# Minibinder mutants against a carbohydrate-binding domain-containing protein

The target is a carbohydrate-binding domain-containing protein from Ignavibacteriota.

Target sequence: MKSIKAKKVKESRIPFDWNNEFWSDINSAELDYHRKENQQFPEVEVKICHSENDIILFWLVKEEEIVCNHKNHFDRVYQDSCVEFFVKPNGAKGYFNFEINCIGKILCYYVTDWIRNESGTLKGFSRLDLNDINKIQIENSIEESDTAADEWFMLVKIPKSILISNSELSELDYRKSWRGNFYKCADASSLPHWSSWNPVTELNFHQPKDFGEIIFE

Starting binder: SIVRELLRRFGVEYDPGDTRDDMLDKIRDELRKQLEELQEEGKDPEKEKEVEEALEQALDMLDVIAMQR

This is the structural model for those sequences.
Amino acid sequence: MKSIKAKKVKESRIPFDWNNEFWSDINSAELDYHRKENQQFPEVEVKICHSENDIILFWLVKEEEIVCNHKNHFDRVYQDSCVEFFVKPNGAKGYFNFEINCIGKILCYYVTDWIRNESGTLKGFSRLDLNDINKIQIENSIEESDTAADEWFMLVKIPKSILISNSELSELDYRKSWRGNFYKCADASSLPHWSSWNPVTELNFHQPKDFGEIIFE
Amino acid sequence: SIVRELLRRFGVEYDPGDTRDDMLDKIRDELRKQLEELQEEGKDPEKEKEVEEALEQALDMLDVIAMQR
């Protein structure tokens, strides 16, 4: 089980520049586990920190084909070049599955029962409120789809209040570790792939038993 | 099917080769557009309710698809 410490940073402007000194002491996760079904092996790194009010993720993705066809929140963004952050806050009954395509369109549910029924659907989940999705701040390097590009960046600021308003939690507890994982996919690209920070035992990202440890300092 | 019925009822255009799931994407987008227009006009509450119910039905089917992967 891999573990990562997310350092606390000040409430301030966060630079959209991978080489800025701000990022030099922020810990990174590498998505170096690749499913056997993968048709390519993307290079993906994500830096994670938090402030008083936000969880902050900065992604660097290198891949052969960048696909960004879905233009709205709650579209099937996982068919595009897509990065994912699954997080189970300490003491929570469920986890959040933030899935974000290369132009910053978001799909997210709060999943409370990850057993699958006979049709393959998870048994317990609720769609996040769209007003809360709209509070997530994204900067991304892809403005228009560019099939010649082979790398892209994305900075994501998730208000911590979203985790309260879309769950049963009354507060967030940082005294113990949280559970989570980071993923990269592109289900409908010409070279479909599924890669992760912590290994997954099946072609299925909804496996909390496979989550790693996230320590919010 | 429910998808074909929704395409026909609401005049949703789709492309040759679209999958059922692609058609659901287009249904949702068109219904959001129609609902927004009806709400701005405010003249047909029965049609507005019909479109809202159909949109919720499409969203529920798309949620199921998202939770199958």
């Amino acid at each position: 089980m891999k573990s990562i410490k997310a350092k606390k940073v000040k409430e301030s402007r966060i630079p959209f520049d991978w080489n800025n000194e701000f990022w030099s002491d922020i810990n990174s996760a590498e998505l170096d586990y690749h499913r056997k079904e993968n048709q390519q092996f993307p290079e993906v790194e994500v830096k994670i920190c938090h402030s008083e009010n936000d969880i902050i993720l900065f992604w660097l993705v290198k891949e052969e084909e960048i696909v960004c066809n879905h233009k709205n929140h709650f579209d099937r963004v996982y068919q595009d070049s897509c990065v994912e952050f699954f997080v189970k806050p300490n003491g929570a009954k469920g986890y959040f599955n933030f899935e974000i395509n290369c132009i910053g369109k978001i799909l997210c549910y709060y999943v409370t029962d990850w057993i699958r029924n006979e049709s393959g659907t998870l048994k317990g989940f609720s769609r996040l409120d769209l007003n809360d999705i709209n509070k997530i701040q994204i900067e991304n390097s892809i403005e228009e789809s560019d099939t010649a590009a082979d790398e892209w960046f994305m900075l994501v600021k998730i208000p911590k209040s979203i985790l309260i308003s879309n769950s049963e939690l009354s507060e967030l507890d940082y005294r113990k570790s949280w559970r989570g994982n980071f993923y990269k996919c592109a289900d409908a690209s010409s070279l479909p792939h599924w890669s992760s920070w912590n290994p997954v035992t099946e072609l299925n990202f909804h496996q909390p038993k496979d989550f790693g440890e996230i320590i919010f300092e | 099917s429910i998808v074909r019925e929704l395409l026909r009822r609401f005049g949703v255009e789709y492309d040759p080769g679209d999958t059922r799931d692609d058609m659901l994407d287009k249904i949702r987008d068109e219904l959001r557009k129609q609902l927004e227009e009806l709400q701005e006009e405010g003249k047909d509450p029965e049609k507005e309710k019909e479109v809202e119910e159909a949109l919720e039905q499409a969203l529920d089917m798309l949620d199921v698809i998202a939770m199958q992967r």

All structures and binding effects described here come from computation rather than measurement.

## 1. E56Y

Binder E56, on helix 3, only grazes target R127. With tyrosine there, the mutant underperforms in silico. The ring lies against target R127 and L130, but the binder moves and loses salt bridges to target D75 and R76, which may outweigh the added packing.

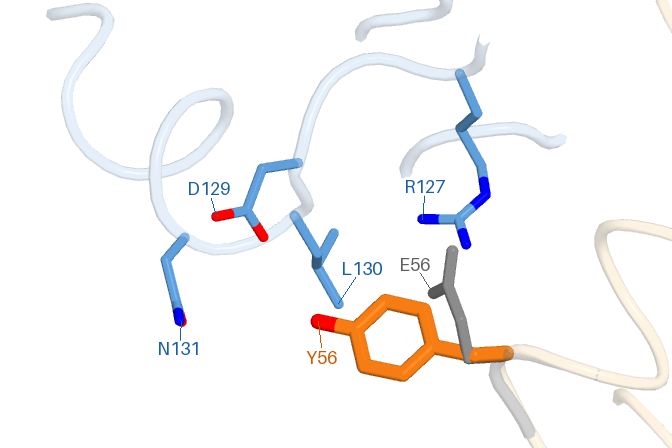
E56Y near target R127 and L130, with the old binder overlaid on the new pose; throughout the close-ups, old side chains are gray, new ones orange and target residues blue. Dashes in these pictures mark polar contacts in a single prediction; the discussion ignores those that don't recur across predictions.

## 2. R4E, R8D, D22E

Binder R4 and R8, on helix 1, have no lasting target contact, while D22, on helix 2, forms a salt bridge with target R76. The mutant comes out ahead in the prediction and becomes the parent sequence. E4 and D8 make no steady contact either, and E22 only brushes R76, so the contacts do not explain the gain. A more negative binder may suit this arginine-bearing site, but no mutation is tested alone.

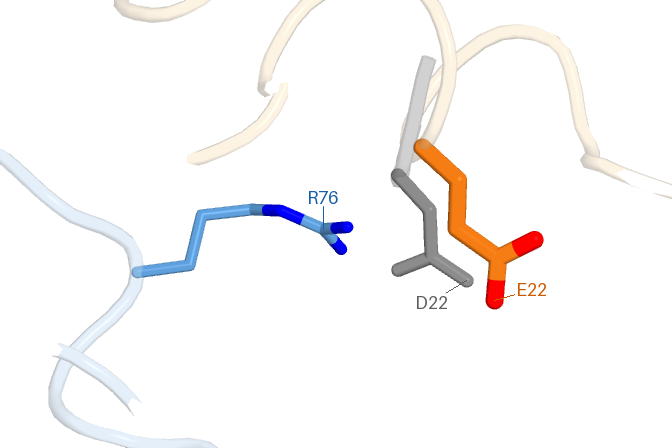
D22E beside target R76.

## 3. Q68H

Binder Q68, at the end of helix 3, rests on target G120 and T121, hydrogen-bonds to T121 and uses its backbone to bond with target R116. The calculation disfavors histidine. H68 meets target Y78 instead as the binder repositions, suggesting that glutamine helps hold the helix end against the target loop.

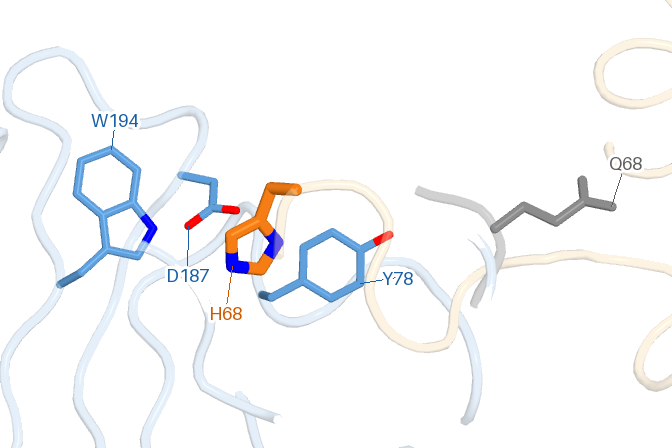
Q68H near target Y78, D187 and W194, with the old binder overlaid on the new pose.

## 4. M23K, Q39E, D60N

Binder M23 and Q39, on helix 2, make no steady target contact; D60, on helix 3, pairs with target R127. Predicted binding is essentially unchanged, and the parent sequence stays. K23 and E39 remain off the interface, while N60 hydrogen-bonds to R127, so a neutral polar partner seems tolerable here.

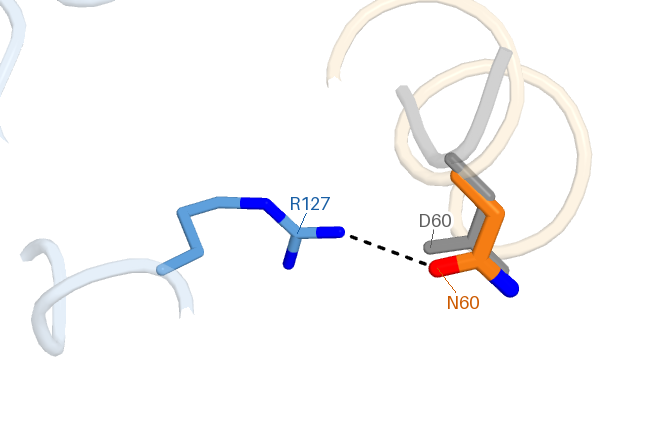
D60N beside target R127.

## 5. R32Q, A66F, Q68L

Binder R32, on helix 2, bonds to the backbone of target H73 and pairs with target D75. On helix 3, A66 touches target Y109, and Q68 holds the target loop at T121. The modelled interface deteriorates sharply. F66 reaches a broad target patch including F74, Y78, L107 and Y109, but Q32 lacks the salt bridge and L68 lacks the hydrogen bond to T121. Those losses or crowding by the ring could be responsible.

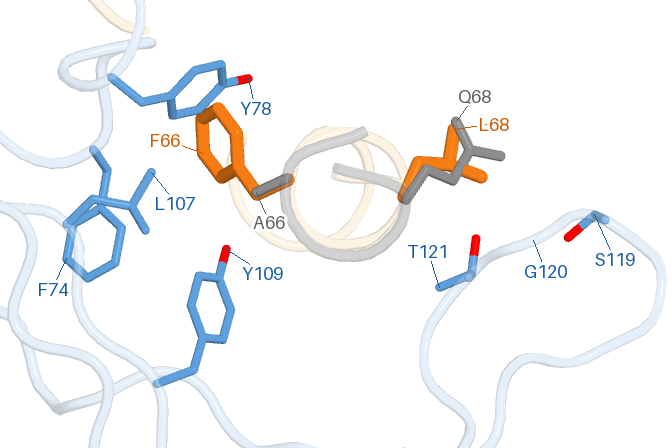
A66F and Q68L among target F74, Y78, L107, Y109 and T121.

## 6. E56F

In the current parent sequence, binder E56 forms a salt bridge with target R127. The phenylalanine mutant is expected to be a much weaker binder. Like tyrosine, F56 contacts target R127 and L130, and an aromatic ring again appears a poor substitute for a carboxylate near this arginine.

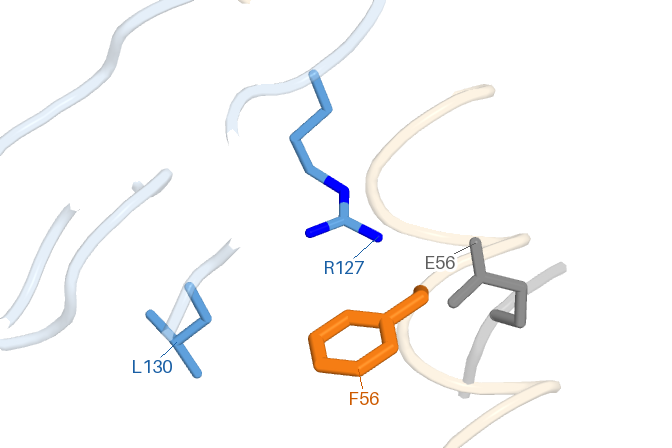
E56F beside target R127 and L130.

## 7. R69N

Binder R69, the C-terminal residue, lies against target Y78, forms salt bridges with target E84, E99 and D187, and bonds through its backbone to target R116. Asparagine falls far behind in the prediction. N69 only skims target Y78, R116 and H206, probably because a short, neutral side chain can neither reach nor balance the acidic cluster.

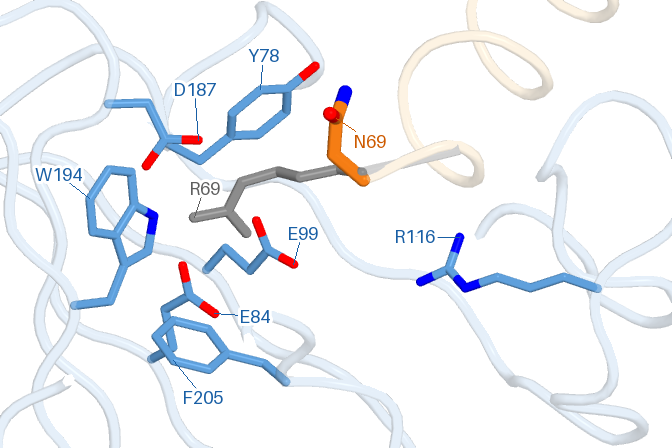
R69N near target Y78, E84, E99, R116 and D187.

## 8. L59F

Binder L59, on helix 3, leans against target R127. The mutant performs about as well in silico as the parent sequence, which is retained. F59 keeps that contact and adds target F74, so there seems to be room for a ring but little reward for it.

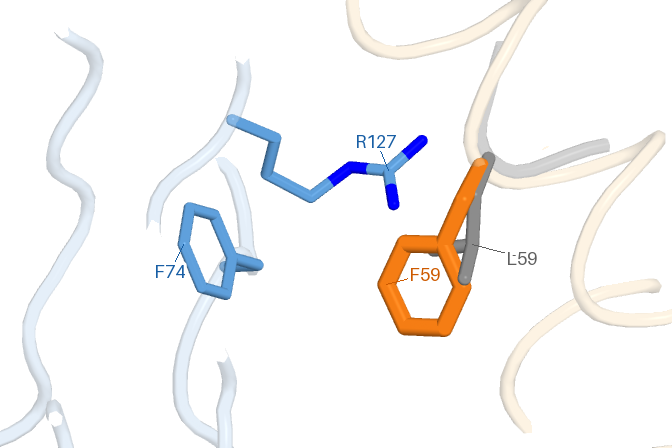
L59F beside target F74 and R127.

## 9. M67S

Binder M67, on helix 3, nestles against target Y109, L122 and F125, and its backbone hydrogen-bonds to target R116 and L122. Serine is disfavored by the calculation. The binder settles differently, with S67 bonding to target Y78. A small polar group probably cannot fill the hydrophobic patch that methionine covers.

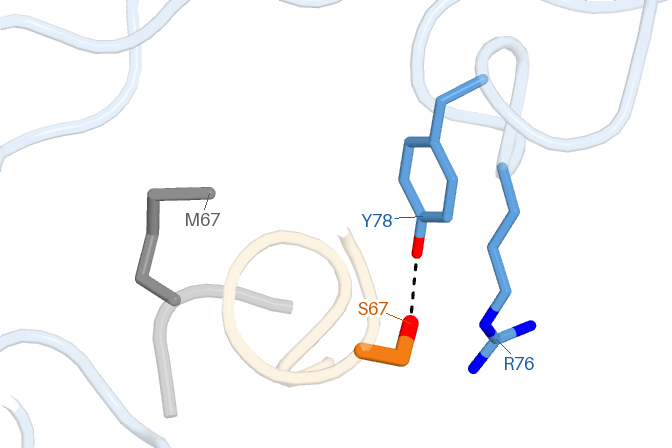
M67S near target R76 and Y78, with the old binder overlaid on the new pose.

## 10. R28I, I65L, Q68P

Binder R28, on helix 2, pairs with target D75. On helix 3, I65 lightly touches target R76 and Y78, and Q68 grips the loop at target T121. This mutant underperforms in silico. I28 has no steady contact, P68 barely reaches the target, and the displaced binder puts L65 on target Y109, L122 and F125, where M67 used to sit. Proline may distort the helix end, though its effect is not isolated.

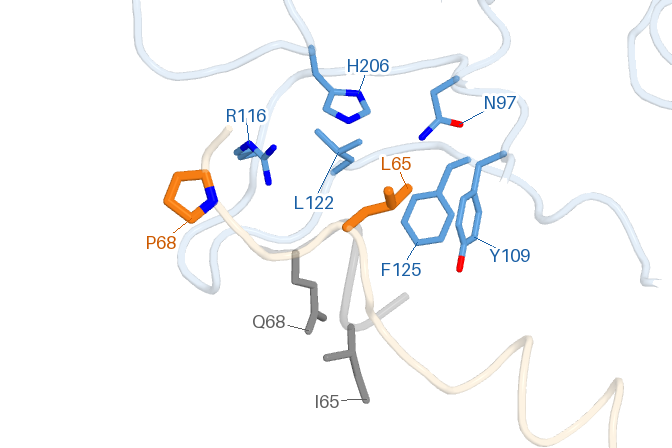
I65L and Q68P near target Y109, R116, L122 and F125, with the old binder overlaid on the new pose.

## 11. M67W

Binder M67 occupies the patch formed by target Y109, L122 and F125. A weaker binder is expected with tryptophan. W67 merely grazes target Y78 in an altered pose, and binder D63 loses its hydrogen bond to Y109. Taken with serine, this suggests that the patch requires the right shape as well as hydrophobicity.

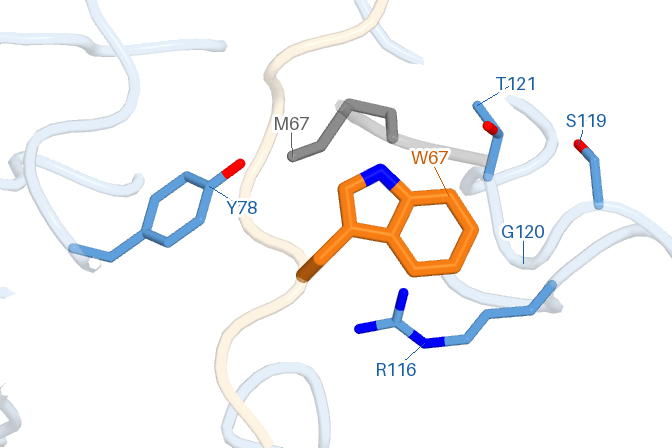
M67W near target Y78, R116 and T121, with the old binder overlaid on the new pose.

## 12. E56I, A66Q, Q68R

Binder E56 pairs with target R127, A66 touches target Y109, and Q68 hydrogen-bonds to target T121. The mutant comes out behind in the prediction. Q66 gains hydrogen bonds to target Y78 and the backbone of F74 and D75. However, I56 has no steady contact and R68 no longer bonds to T121, and these losses may outweigh the gains.

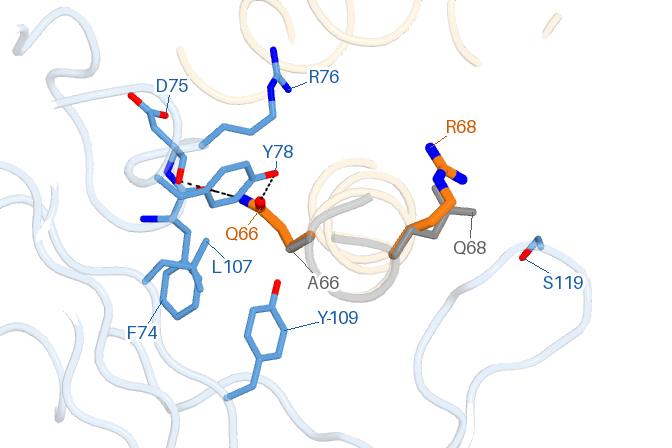
Q68R and A66Q among target F74, D75, Y78, Y109 and S119.

## 13. R69D

Binder R69 supplies a positive charge to target E84, E99 and D187. The calculation strongly disfavors aspartate and finds no reliable binding arrangement. A carboxylate would probably be repelled by this cluster, consistent with the asparagine mutant in pointing to a need for a long, basic side chain.

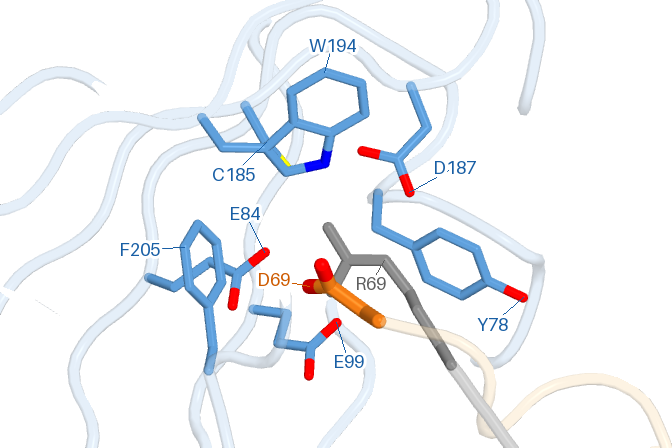
R69D near target E84, E99 and D187.

## 14. R28A

Binder R28 lies against target D75 and forms a salt bridge with it. The alanine mutant outperforms the parent sequence by a wide margin in silico and replaces it. A28 makes no steady contact, but binder D21 now pairs with target R76, binder L62 rests against R76, and binder D29 hydrogen-bonds to target N72. Removing a bulky positive side chain near R76 may let the helices seat better. The earlier R28I also removed the charge, but its companion mutations could have masked any benefit.

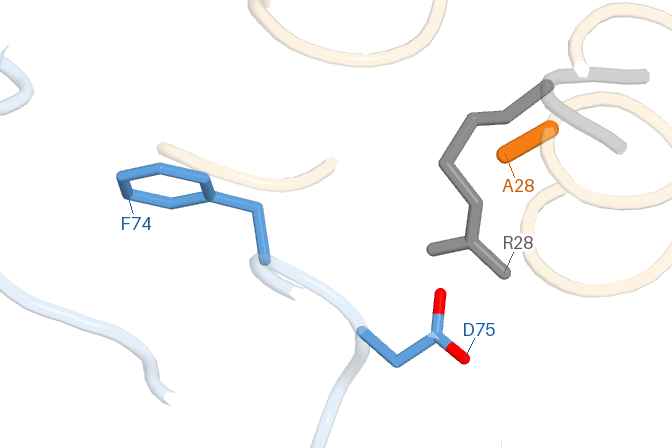
R28A beside target F74 and D75.

## 15. L62F

Binder L62, on helix 3, now sits against target R76. With phenylalanine, the modelled interface deteriorates greatly. F62 has no lasting target contact, and the binder moves, losing hydrogen bonds to target N72 and Y109. The ring may be too bulky for the seating that leucine allows.

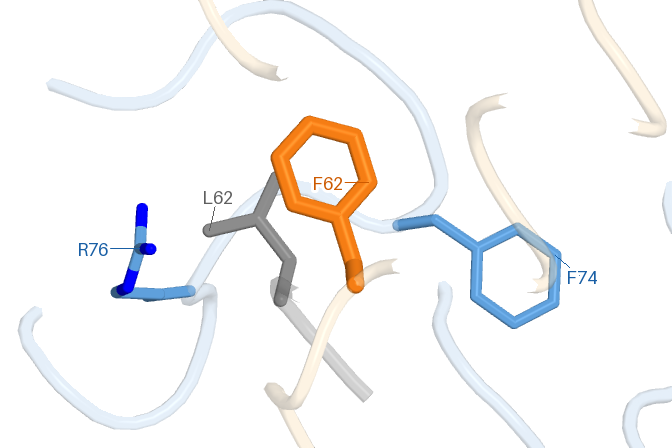
L62F near target F74 and R76, with the old binder overlaid on the new pose.

## 16. D25E, R32N, E56M

Binder D25, on helix 2, pairs with target R76; R32 engages target N72, H73 and D75; and E56 pairs with target R127. The mutant is expected to bind far more weakly, and no dependable pose emerges. Losing charged partners for both D75 and R127 is a plausible cause, but the mutations cannot be separated.

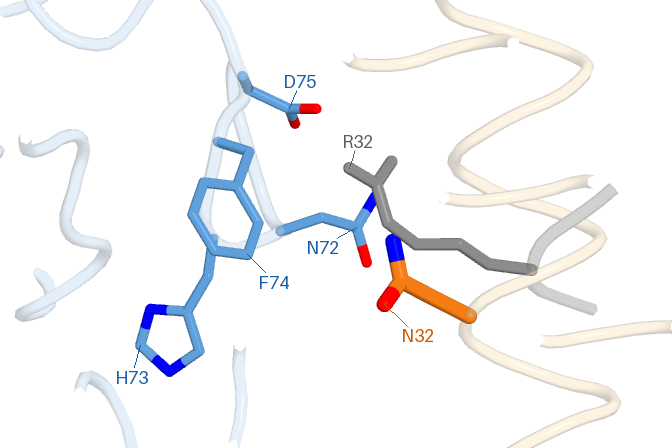
R32N near target N72, H73 and D75.

## 17. D63N, M67Y, Q68M

Binder D63, on helix 3, hydrogen-bonds to target Y109 and pairs with target R127, while M67 and Q68 hold the hydrophobic patch and the neighboring loop. The prediction puts this mutant far behind. In a rearranged complex, N63 bonds to target F74, Y78 and Y109, Y67 reaches target E84, D187 and W194, and M68 only brushes target L203. Tyrosine thus enters the acidic site R69 used, and the new contacts apparently cannot replace the original anchors.

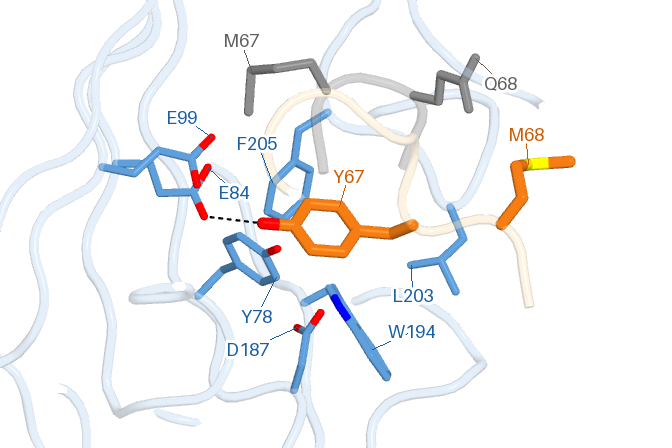
M67Y and Q68M near target E84, D187, W194 and L203, with the old binder overlaid on the new pose.

## 18. M67R

Binder M67 still covers target Y109, L122 and F125. Arginine underperforms in silico. R67 only skims target Y78 as the binder slides out of position. Although long and flexible like methionine, arginine carries a charge that probably suits the hydrophobic patch poorly.

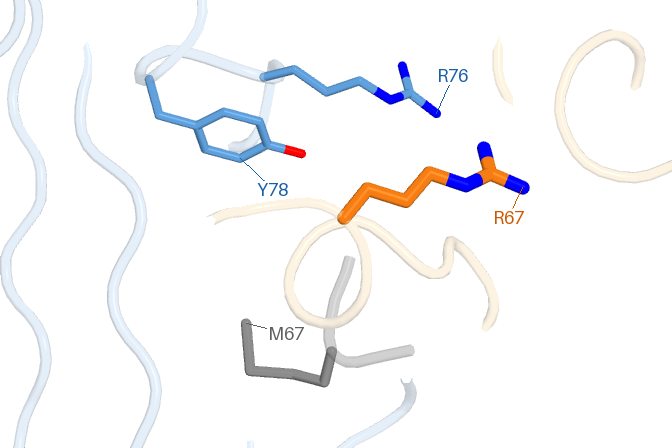
M67R near target R76 and Y78, with the old binder overlaid on the new pose.

## Final design and target preferences

The best design is the mutant from trial 14, carrying R4E, R8D, D22E and R28A. Its interface is confidently modelled, and it is predicted to bind much more strongly than the starting binder.

Final binder: SIVEELLDRFGVEYDPGDTRDEMLDKIADELRKQLEELQEEGKDPEKEKEVEEALEQALDMLDVIAMQR

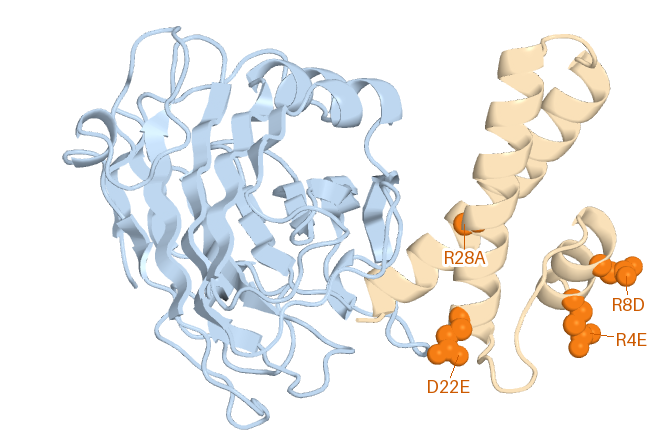
The final complex, with the target pale blue, the binder pale orange and side chains that differ from the start shown as orange spheres.

The predictions favor keeping the binder's C-terminal anchors: arginine at 69 for target E84, E99 and D187, glutamine at 68 for the loop around target T121, and methionine at 67 for target Y109, L122 and F125. Every replacement tested alone at these positions is disfavored.

They also favor acidic partners for the target's arginines, with binder D21 and D25 facing R76, and E56, D60 and D63 facing R127. Binder R32 serves target D75, while alanine is preferred to arginine at 28. Asparagine at 60 and phenylalanine at 59 appear tolerated. Support for R32, D63 and the small A66 is less direct, since these change only in combinations.

The calculations argue against aromatic rings at binder positions 56 and 62, tryptophan, serine or arginine at 67, and loss of the positive charge at 69. Extra contacts tend not to help when they cost the binder its anchors or its seating.